Researcher: The target is a CFA20 domain-containing protein from Cimicoidea: MFRNSYQNGLLSIFYSCGSRPLRLWSKNVKNGYVKRVTDEQVKSLVLELIGNNVVSTYIACPADMSESLGIKLPFLVLIVKNLKKYFTFEIQVLDDKQTRRKFTVSNASTQTRIRNFETTLPVNLNPGWNNIQFNMAEITKKAYGTNFVECTRIHIHANCRLRRVFFSDKAYPDEELPKSYKLFQRDTSAHSLNTPPDTATRSPSQDNKSEQSSSSKRSFAN

The starting design is a 64-residue minibinder: MSEERKKKLKILFVYLASEFDDPEELLEFIEEFEFWFKKAKDPYKFFKSIVKKYGLKKEILKLI

Folding the sequences together gives this model.
């Protein structure tokens, strides 16, 4: 999909606010739902994934199972809300030995479990919104002693609210990100209102406070 | 980056922007272009990613 495309800076494959947020994705839903809802903390549309069986309610990119993302950017970033339920995402990578490795990341896991073609990893989420940074290059090296070449596929399972999925060439601090890539994407951020003249009108602080408490960099590989 | 190259990239930006029929996707593209333009590295690959991501017409890539 993106192999001979942009491989510097940022590449977003999901944003919740467009008219076609799943244009690159397929969805599978059993005894659950995948729909957009308004989130009170971010005060905009987010994708909500809910299911009792997290295995059978998910979105996948690319939508075509025979296609590969071909994304060589080593960092994967999820902007995701913890719903205090089980949450899982999976990535498939290609390494420099031409081996496909699957990483399953879940808050239902308590230990790292490495197998020849599949690794399961725990993740801890703060309450509310999280910025999850996943260093695919580092975890491939740690698990298999091999070098990351590209991400080929991603699955995001219930249960969560999802705002953005993007890849990056480095771990960017929030202030360096474009506005719609920030964890707190409201147009009335305290930063924009600190310029006097300045009569700053403050944004609702409750959303910022909640998202800030959950916005600590939670990178499994870092 | 030379002023001539900046002008070419801005013209290509305008052509690609005109292909968007969704204001939310257009706003996202504007942000992504601004972020990329600071680095201005490999314009063909950047705009190729935009055409693929938004399902735009590939003919626009000939303008690079």
């Amino acid at each position: 999909m993106f192999r001979n495309s942009y491989q510097n800076g940022l590449l977003s494959i999901f944003y919740s606010c467009g008219s076609r947020p799943l244009r690159l994705w397929s969805k599978n839903v059993k005894n659950g739902y995948v729909k957009r809802v308004t989130d009170e903390q971010v005060k905009s549309l987010v994708l909500e994934l809910i299911g009792n069986n997290v295995v059978s309610t998910y979105i996948a990119c690319p939508a075509d199972m025979s296609e590969s993302l071909g994304i060589k950017l080593p960092f994967l970033v999820l902007i995701v809300k913890n719903l205090k339920k089980y949450f899982t995402f999976e990535i498939q990578v290609l390494d420099d030995k031409q081996t496909r490795r699957k990483f399953t990341v879940s808050n239902a896991s308590t230990q790292t479990r490495i197998r020849n073609f599949e690794t399961t990893l725990p993740v801890n989420l703060n309450p509310g919104w999280n910025n999850i940074q996943f260093n695919m290059a580092e975890i491939t090296k740690k698990a298999y002693g091999t070098n990351f070449v590209e991400c080929t596929r991603i699955h995001i399972h219930a249960n969560c609210r999802l705002r953005r999925v993007f890849f990056s060439d480095k771990a960017y601090p929030d202030e360096e990100l474009p506005k719609s890539y920030k964890l707190f994407q409201r147009d009335t951020s305290a930063h924009s209102l600190n310029t006097p003249p300045d009569t700053a009108t403050r944004s609702p602080s409750q959303d910022n406070k909640s998202e800030q408490s959950s916005s600590s960099k939670r990178s499994f590989a870092n | 980056m030379s002023e001539e190259r900046k002008k070419k990239l801005k013209i290509l930006f305008v052509y690609l922007a005109s292909e968007f029929d969704d204001p939310e996707e257009l706003l996202e593209f504007i942000e992504e272009f601004e972020f990329w333009f600071k680095k201005a590295k490999d314009p063909y690959k950047f705009f190729k990613s935009i055409v693929k991501k938004y399902g735009l017409k590939k003919e626009i890539l000939k303008l690079i």

Where does it sit?

Modeller: Mainly through helices 2 and 3, it meets the target's N-terminal stretch, M1 to R23, and a patch between R164 and Y181. All structures and binding outcomes here are computed predictions, not measurements.

Researcher: That design is our first template. Its loop residue K41 grazes target Y6 and N8; K53, in helix 3, touches target F2 and R23. Would a K41L, K53R variant lose grip?

Modeller: Yes, its predicted grip loosens. Both positions keep their partners, but binder K45 loses target S5 and Y6, and binder E31 loses target P178, which may explain it.

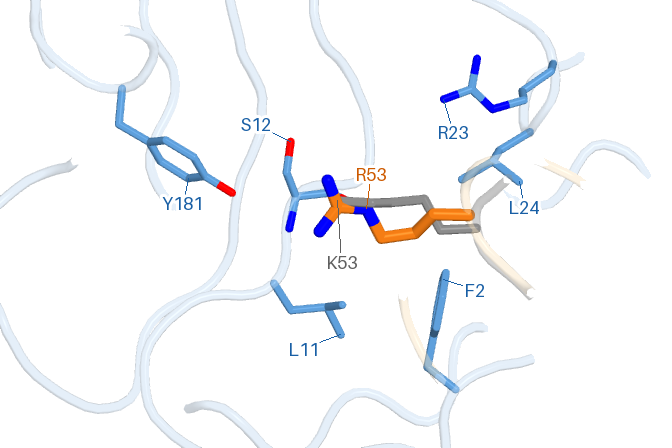
K53R near target F2, R23 and L24, with the old side chain gray, the new orange and the target's residues blue. The close-ups each come from a single predicted structure, whose polar contacts are dashed; the discussion ignores those that don't recur across predictions.

Researcher: In helix 3, K52 hydrogen-bonds to target M1's backbone and rests on F2, while Y54 lies against target R23. Does K52T with Y54N hurt or help?

Modeller: It hurts badly in the prediction, leaving no reliable placement. The shorter side chains may not reach those partners.

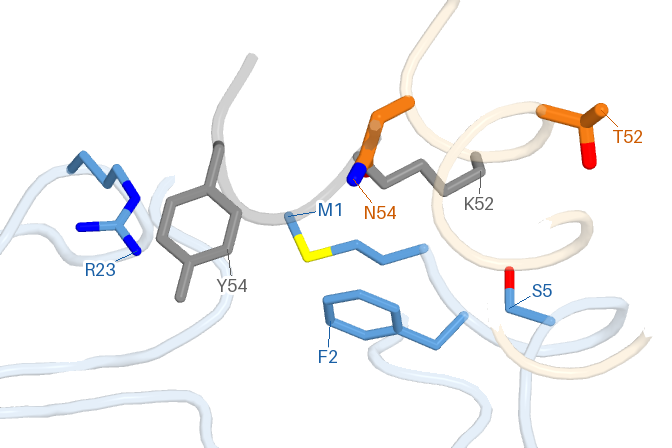
Y54N and K52T overlaid on the earlier pose, near target M1, F2 and R23.

Researcher: Loop residue D22 hydrogen-bonds to target S19. In helix 2, E28 pairs with target R164, and E31 contacts target P178 to S180. Your best estimate for D22E, E28V and E31R, plus K53L?

Modeller: Much weaker binding, by this estimate, with no settled pose. Removing a salt bridge and putting arginine near target K179 could both contribute.

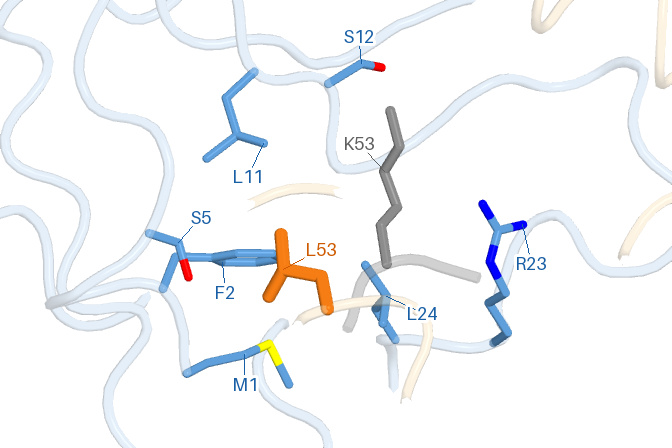
K53L overlaid on the earlier pose, near target F2 and R23.

Researcher: In helix 3, K45 touches target S5 and bonds backbone to backbone with Y6; K48 skims target N4 and S5. Would K45Q with K48L lose grip?

Modeller: Yes, the modelled grip loosens greatly and the placement becomes uncertain. The old contacts don't explain so large a loss.

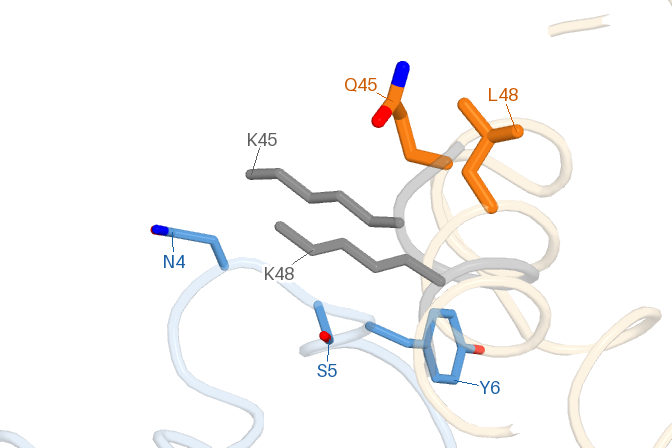
K45Q and K48L overlaid on the earlier pose, near target N4, S5 and Y6.

Researcher: F35, in helix 2, nestles against target L10, Y172 and P178. Say whether F35G with K52F hurts or helps.

Modeller: It is predicted to hurt severely, with no dependable pose. Glycine removes the ring and can destabilize a helix, though K52F may share the blame.

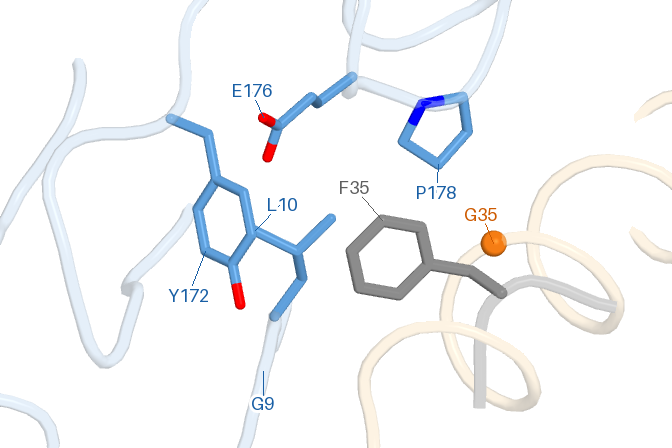
F35G overlaid on the earlier pose, near target L10, Y172 and P178.

Researcher: E32, in helix 2, leans on target Y181 and hydrogen-bonds to it. Does E32I with D22G strengthen, weaken or preserve binding?

Modeller: Predicted binding weakens sharply, and no clear arrangement emerges. Neither replacement offers side-chain hydrogen bonds to target Y181 or S19, a plausible cause.

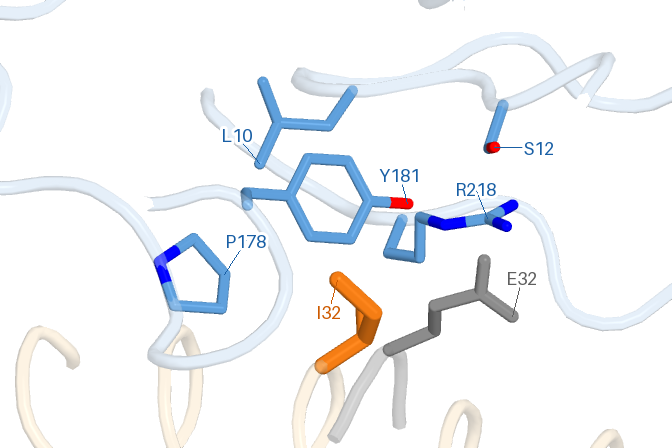
E32I near target L10, S12 and Y181.

Researcher: S49, in helix 3, lightly touches target F2, S5, Y6 and L11. Would S49M alone loosen the grip?

Modeller: Yes, drastically in the prediction, which finds no convincing pose. Methionine's long side chain may fit this space poorly.

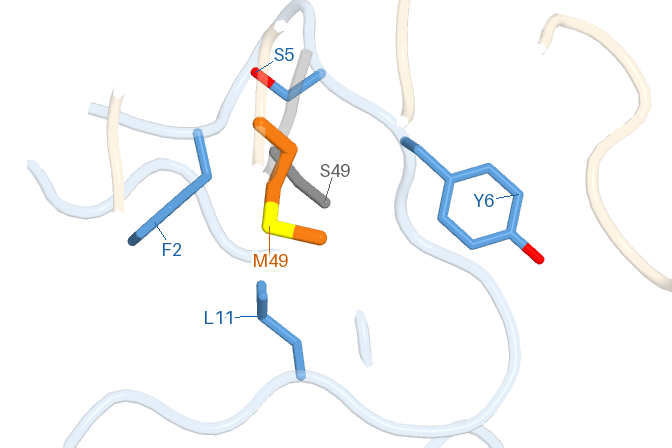
S49M among target F2, S5, Y6 and L11.

Researcher: K39, in helix 2, pairs with target D169 and hydrogen-bonds to Y172; F46, in helix 3, meets target Y6. Does K39E with F46V hurt or help?

Modeller: It hurts predicted binding. The pose shifts: E39 pairs with target K102, close to like-charged E118, and V46 meets target R100. Repulsion from target D169 and the missing ring may disfavor the original placement.

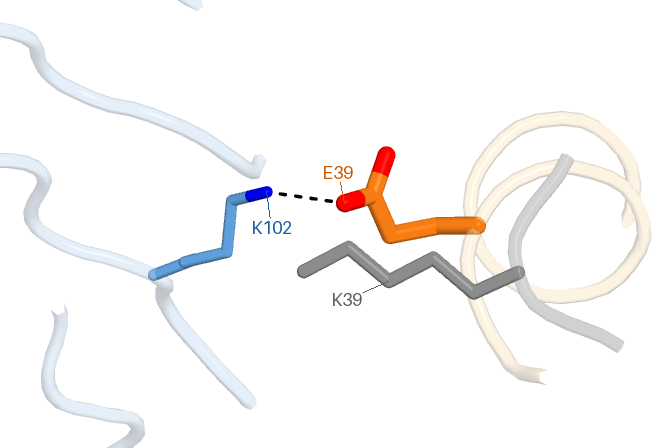
K39E near target K102, with the old binder overlaid on the new pose.

Researcher: What is your estimate for K52S alone, replacing the lysine that contacts target M1 and F2?

Modeller: Far weaker computed binding, without a trustworthy pose. Serine is probably too small to cover those residues.

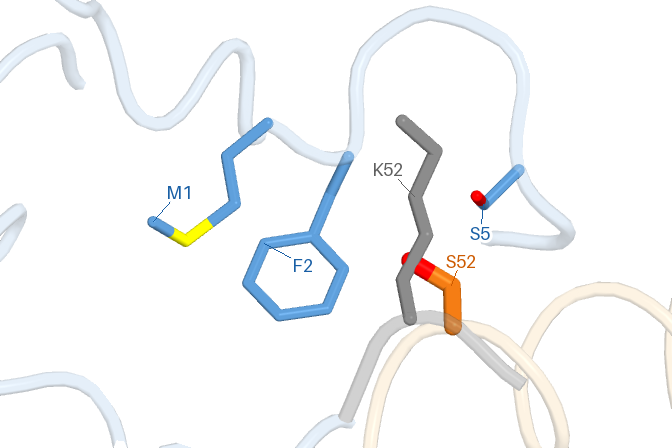
K52S near target M1, F2 and S5.

Researcher: In helix 2, E25 forms salt bridges with target R20 and R23, and W36 rests on target Y6. Would E25D and W36F, with E31K and K52E, lose grip?

Modeller: Yes, the expected grip is far looser and the pose unresolved. The charge reversals are suspects, but this round isolates nothing.

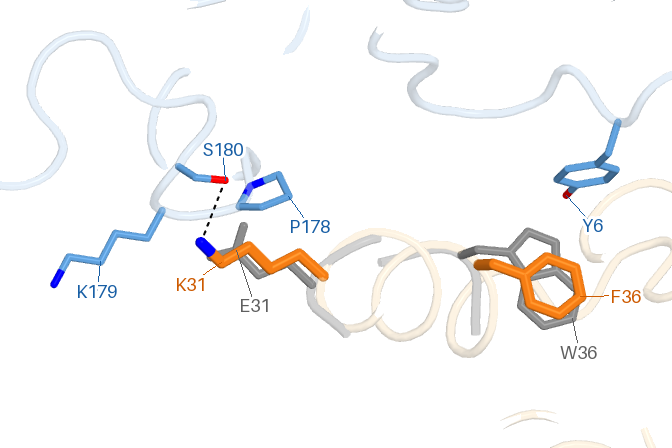
E31K and W36F near target Y6, P178, K179 and S180.

Researcher: Do D22Y, E31D, K41L and K45Q together hurt or help? The old residues contact target S19, P178 to S180, Y6 and N8, and S5 and Y6, respectively.

Modeller: They hurt, as modelled. Y22 lies against target G18 and S19, L41 settles onto target Y6 and N8, and Q45 keeps its contacts. D31 still bonds to target S180 but loses its packing, and binder K53 loses its bond to target R23. The losses may outweigh the gains.

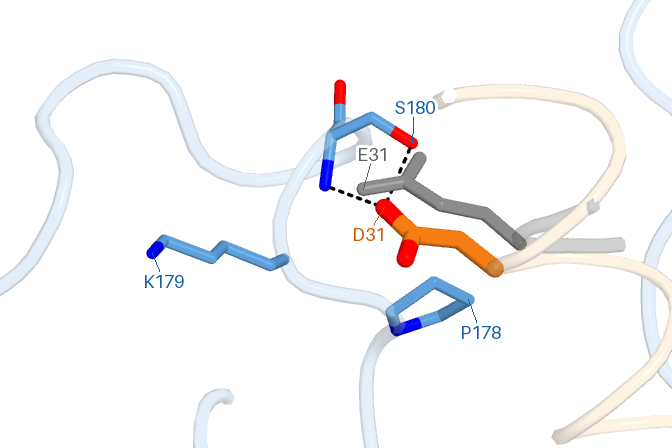
E31D near target P178, K179 and S180.

Researcher: Back to the lysine at target M1 and F2: does K52R strengthen, weaken or preserve binding?

Modeller: Strengthens, by this estimate, so this becomes the template. R52 lies against both residues and forms a salt bridge with target E67, probably thanks to arginine's longer reach.

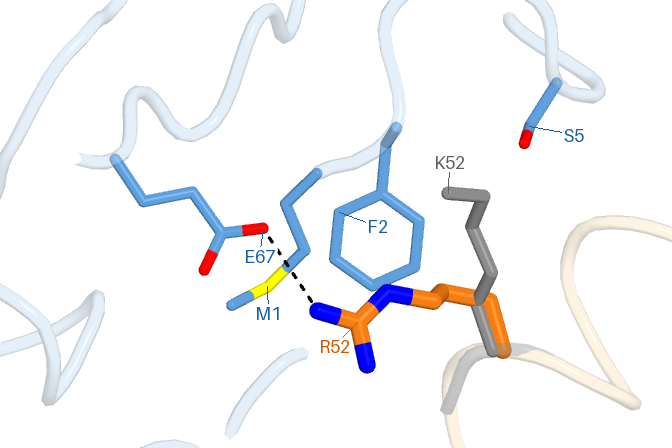
K52R near target M1, F2 and E67.

Researcher: In this template, E25 pairs with target R23, K41 touches target N8, and S49 grazes target F2, S5 and Y6. Would E25D, K41L and S49I, with R52I replacing that arginine, lose grip?

Modeller: No, the predicted grip tightens, and all four changes carry forward. D25 hydrogen-bonds to target S19, L41 keeps target N8, and I49 makes only light contact. I52 covers target M1 and F2 without the salt bridge, suggesting nonpolar contact can suffice there. Binder K53 also gains a bond to target S12's backbone. No single change can take the credit.

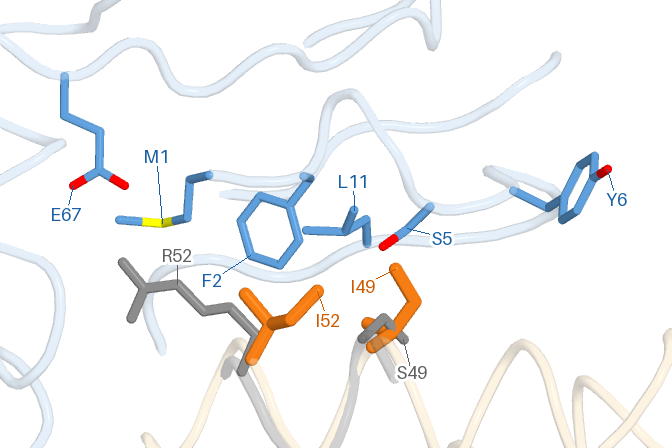
R52I and S49I near target M1, F2, Y6 and E67.

Researcher: L27, in helix 2, has no consistent target contact, and K45 now rests on target Y6. Does L27K with K45E hurt or help?

Modeller: It helps in the prediction, and both join the template. Their own contacts stay the same, but binder W36 moves from target N8 to Y6, and binder K39 reaches target G9. The benefit may be indirect.

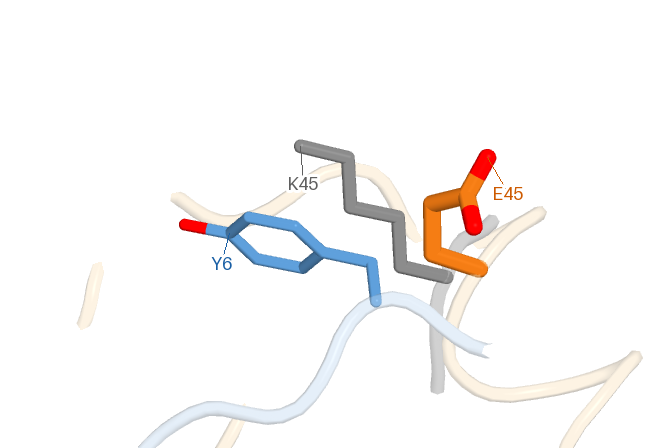
K45E beside target Y6.

Researcher: D22 now touches target G18 and S19, helix 2's E24 touches target C17, E32 bonds to target Y181, and L41 meets target Y6 and N8. Your estimate for D22E, E24D, E32L and L41M?

Modeller: Much weaker predicted binding. L32 touches target Y181 without the hydrogen bond, M41 and W36 lose target Y6, and binder K53 approaches like-charged target R164. Any of these could contribute.

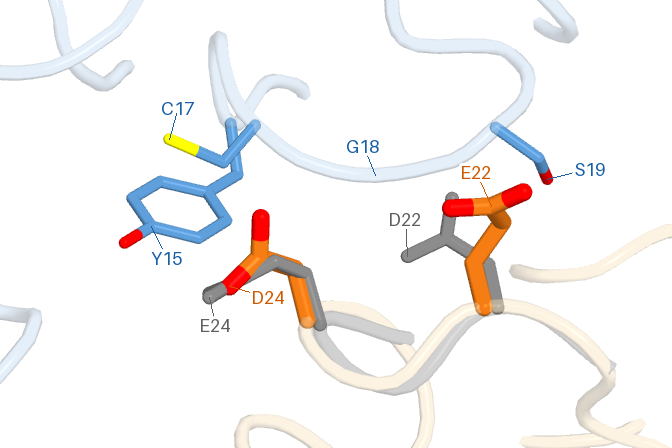
D22E and E24D near target C17, G18 and S19.

Researcher: E31 touches target K179 and hydrogen-bonds to S180. Would E31L lose grip?

Modeller: No, the modelled grip stays about the same, and the template keeps E31. L31 only brushes target P178 and S180, but binder E28 picks up a bond to S180, perhaps compensating.

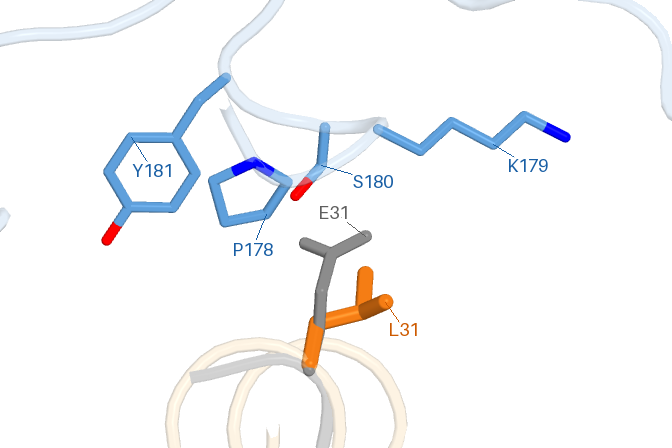
E31L near target P178, K179 and S180.

Researcher: E32 still bonds to target Y181, and Y54 lies on target R23. Does E32W with Y54W hurt or help?

Modeller: It hurts predicted binding greatly. W54 keeps target R23, while W32 leaves target Y181 for L11 and the L10 backbone. Losing the Y181 bond is a likely cost.

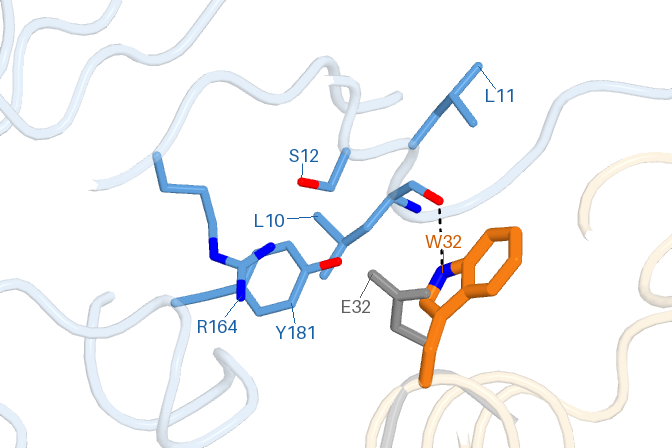
E32W near target L10, L11 and Y181.

Researcher: With E32 at target Y181 and E45 against target Y6, does E32F with E45Q strengthen, weaken or preserve binding?

Modeller: Weakens it greatly, by this estimate. F32 trades target Y181 for L10. Q45 adds a bond to target Y6's backbone and K39 pairs with target E176, but W36 loses target Y6 and I52 loses target M1. Again, the missing glutamate at 32 may matter.

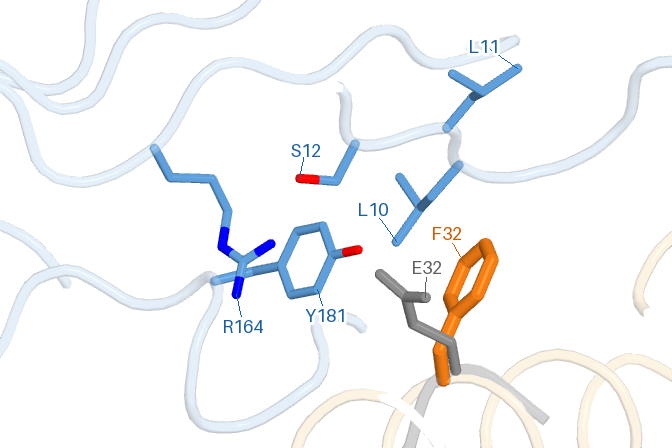
E32F near target L10, R164 and Y181.

Researcher: Which design is best overall?

Modeller: The template carrying E25D, L27K, K41L, K45E, S49I and K52I relative to the start. Its predicted binding is far better, and its interface is modelled with confidence: MSEERKKKLKILFVYLASEFDDPEDLKEFIEEFEFWFKKALDPYEFFKIIVIKYGLKKEILKLI

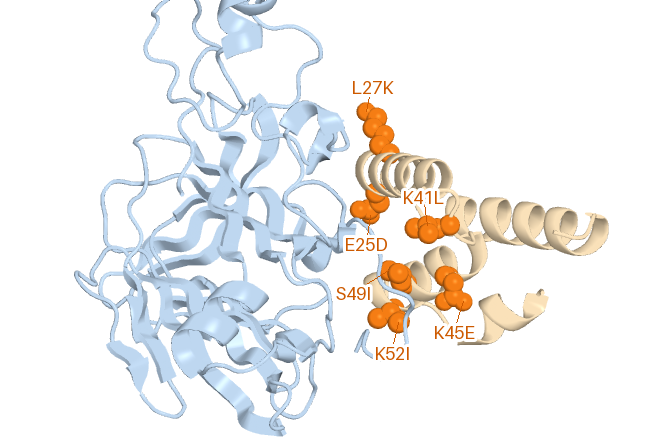
The whole final complex, target pale blue and binder pale orange, with side chains that differ from the start as orange spheres.

Researcher: What does this target want from a binder?

Modeller: The predictions favor nonpolar cover for its N-terminus: binder I52 on target M1 and F2, and binder W36 and L41 on target Y6. Arginine also suits position 52. They favor an aromatic F35 against target L10, Y172 and P178, and acidic side chains along helix 2: D25 for target S19 and R23, E28 for target R164, and E32 for target Y181. Binder position 31 tolerates leucine.

They disfavor serine at binder position 52 and methionine at 49, although isoleucine is accepted there. Every nonpolar replacement of E32 fares much worse, as does stripping F35's ring, but those always come with other changes, so their roles remain inferences.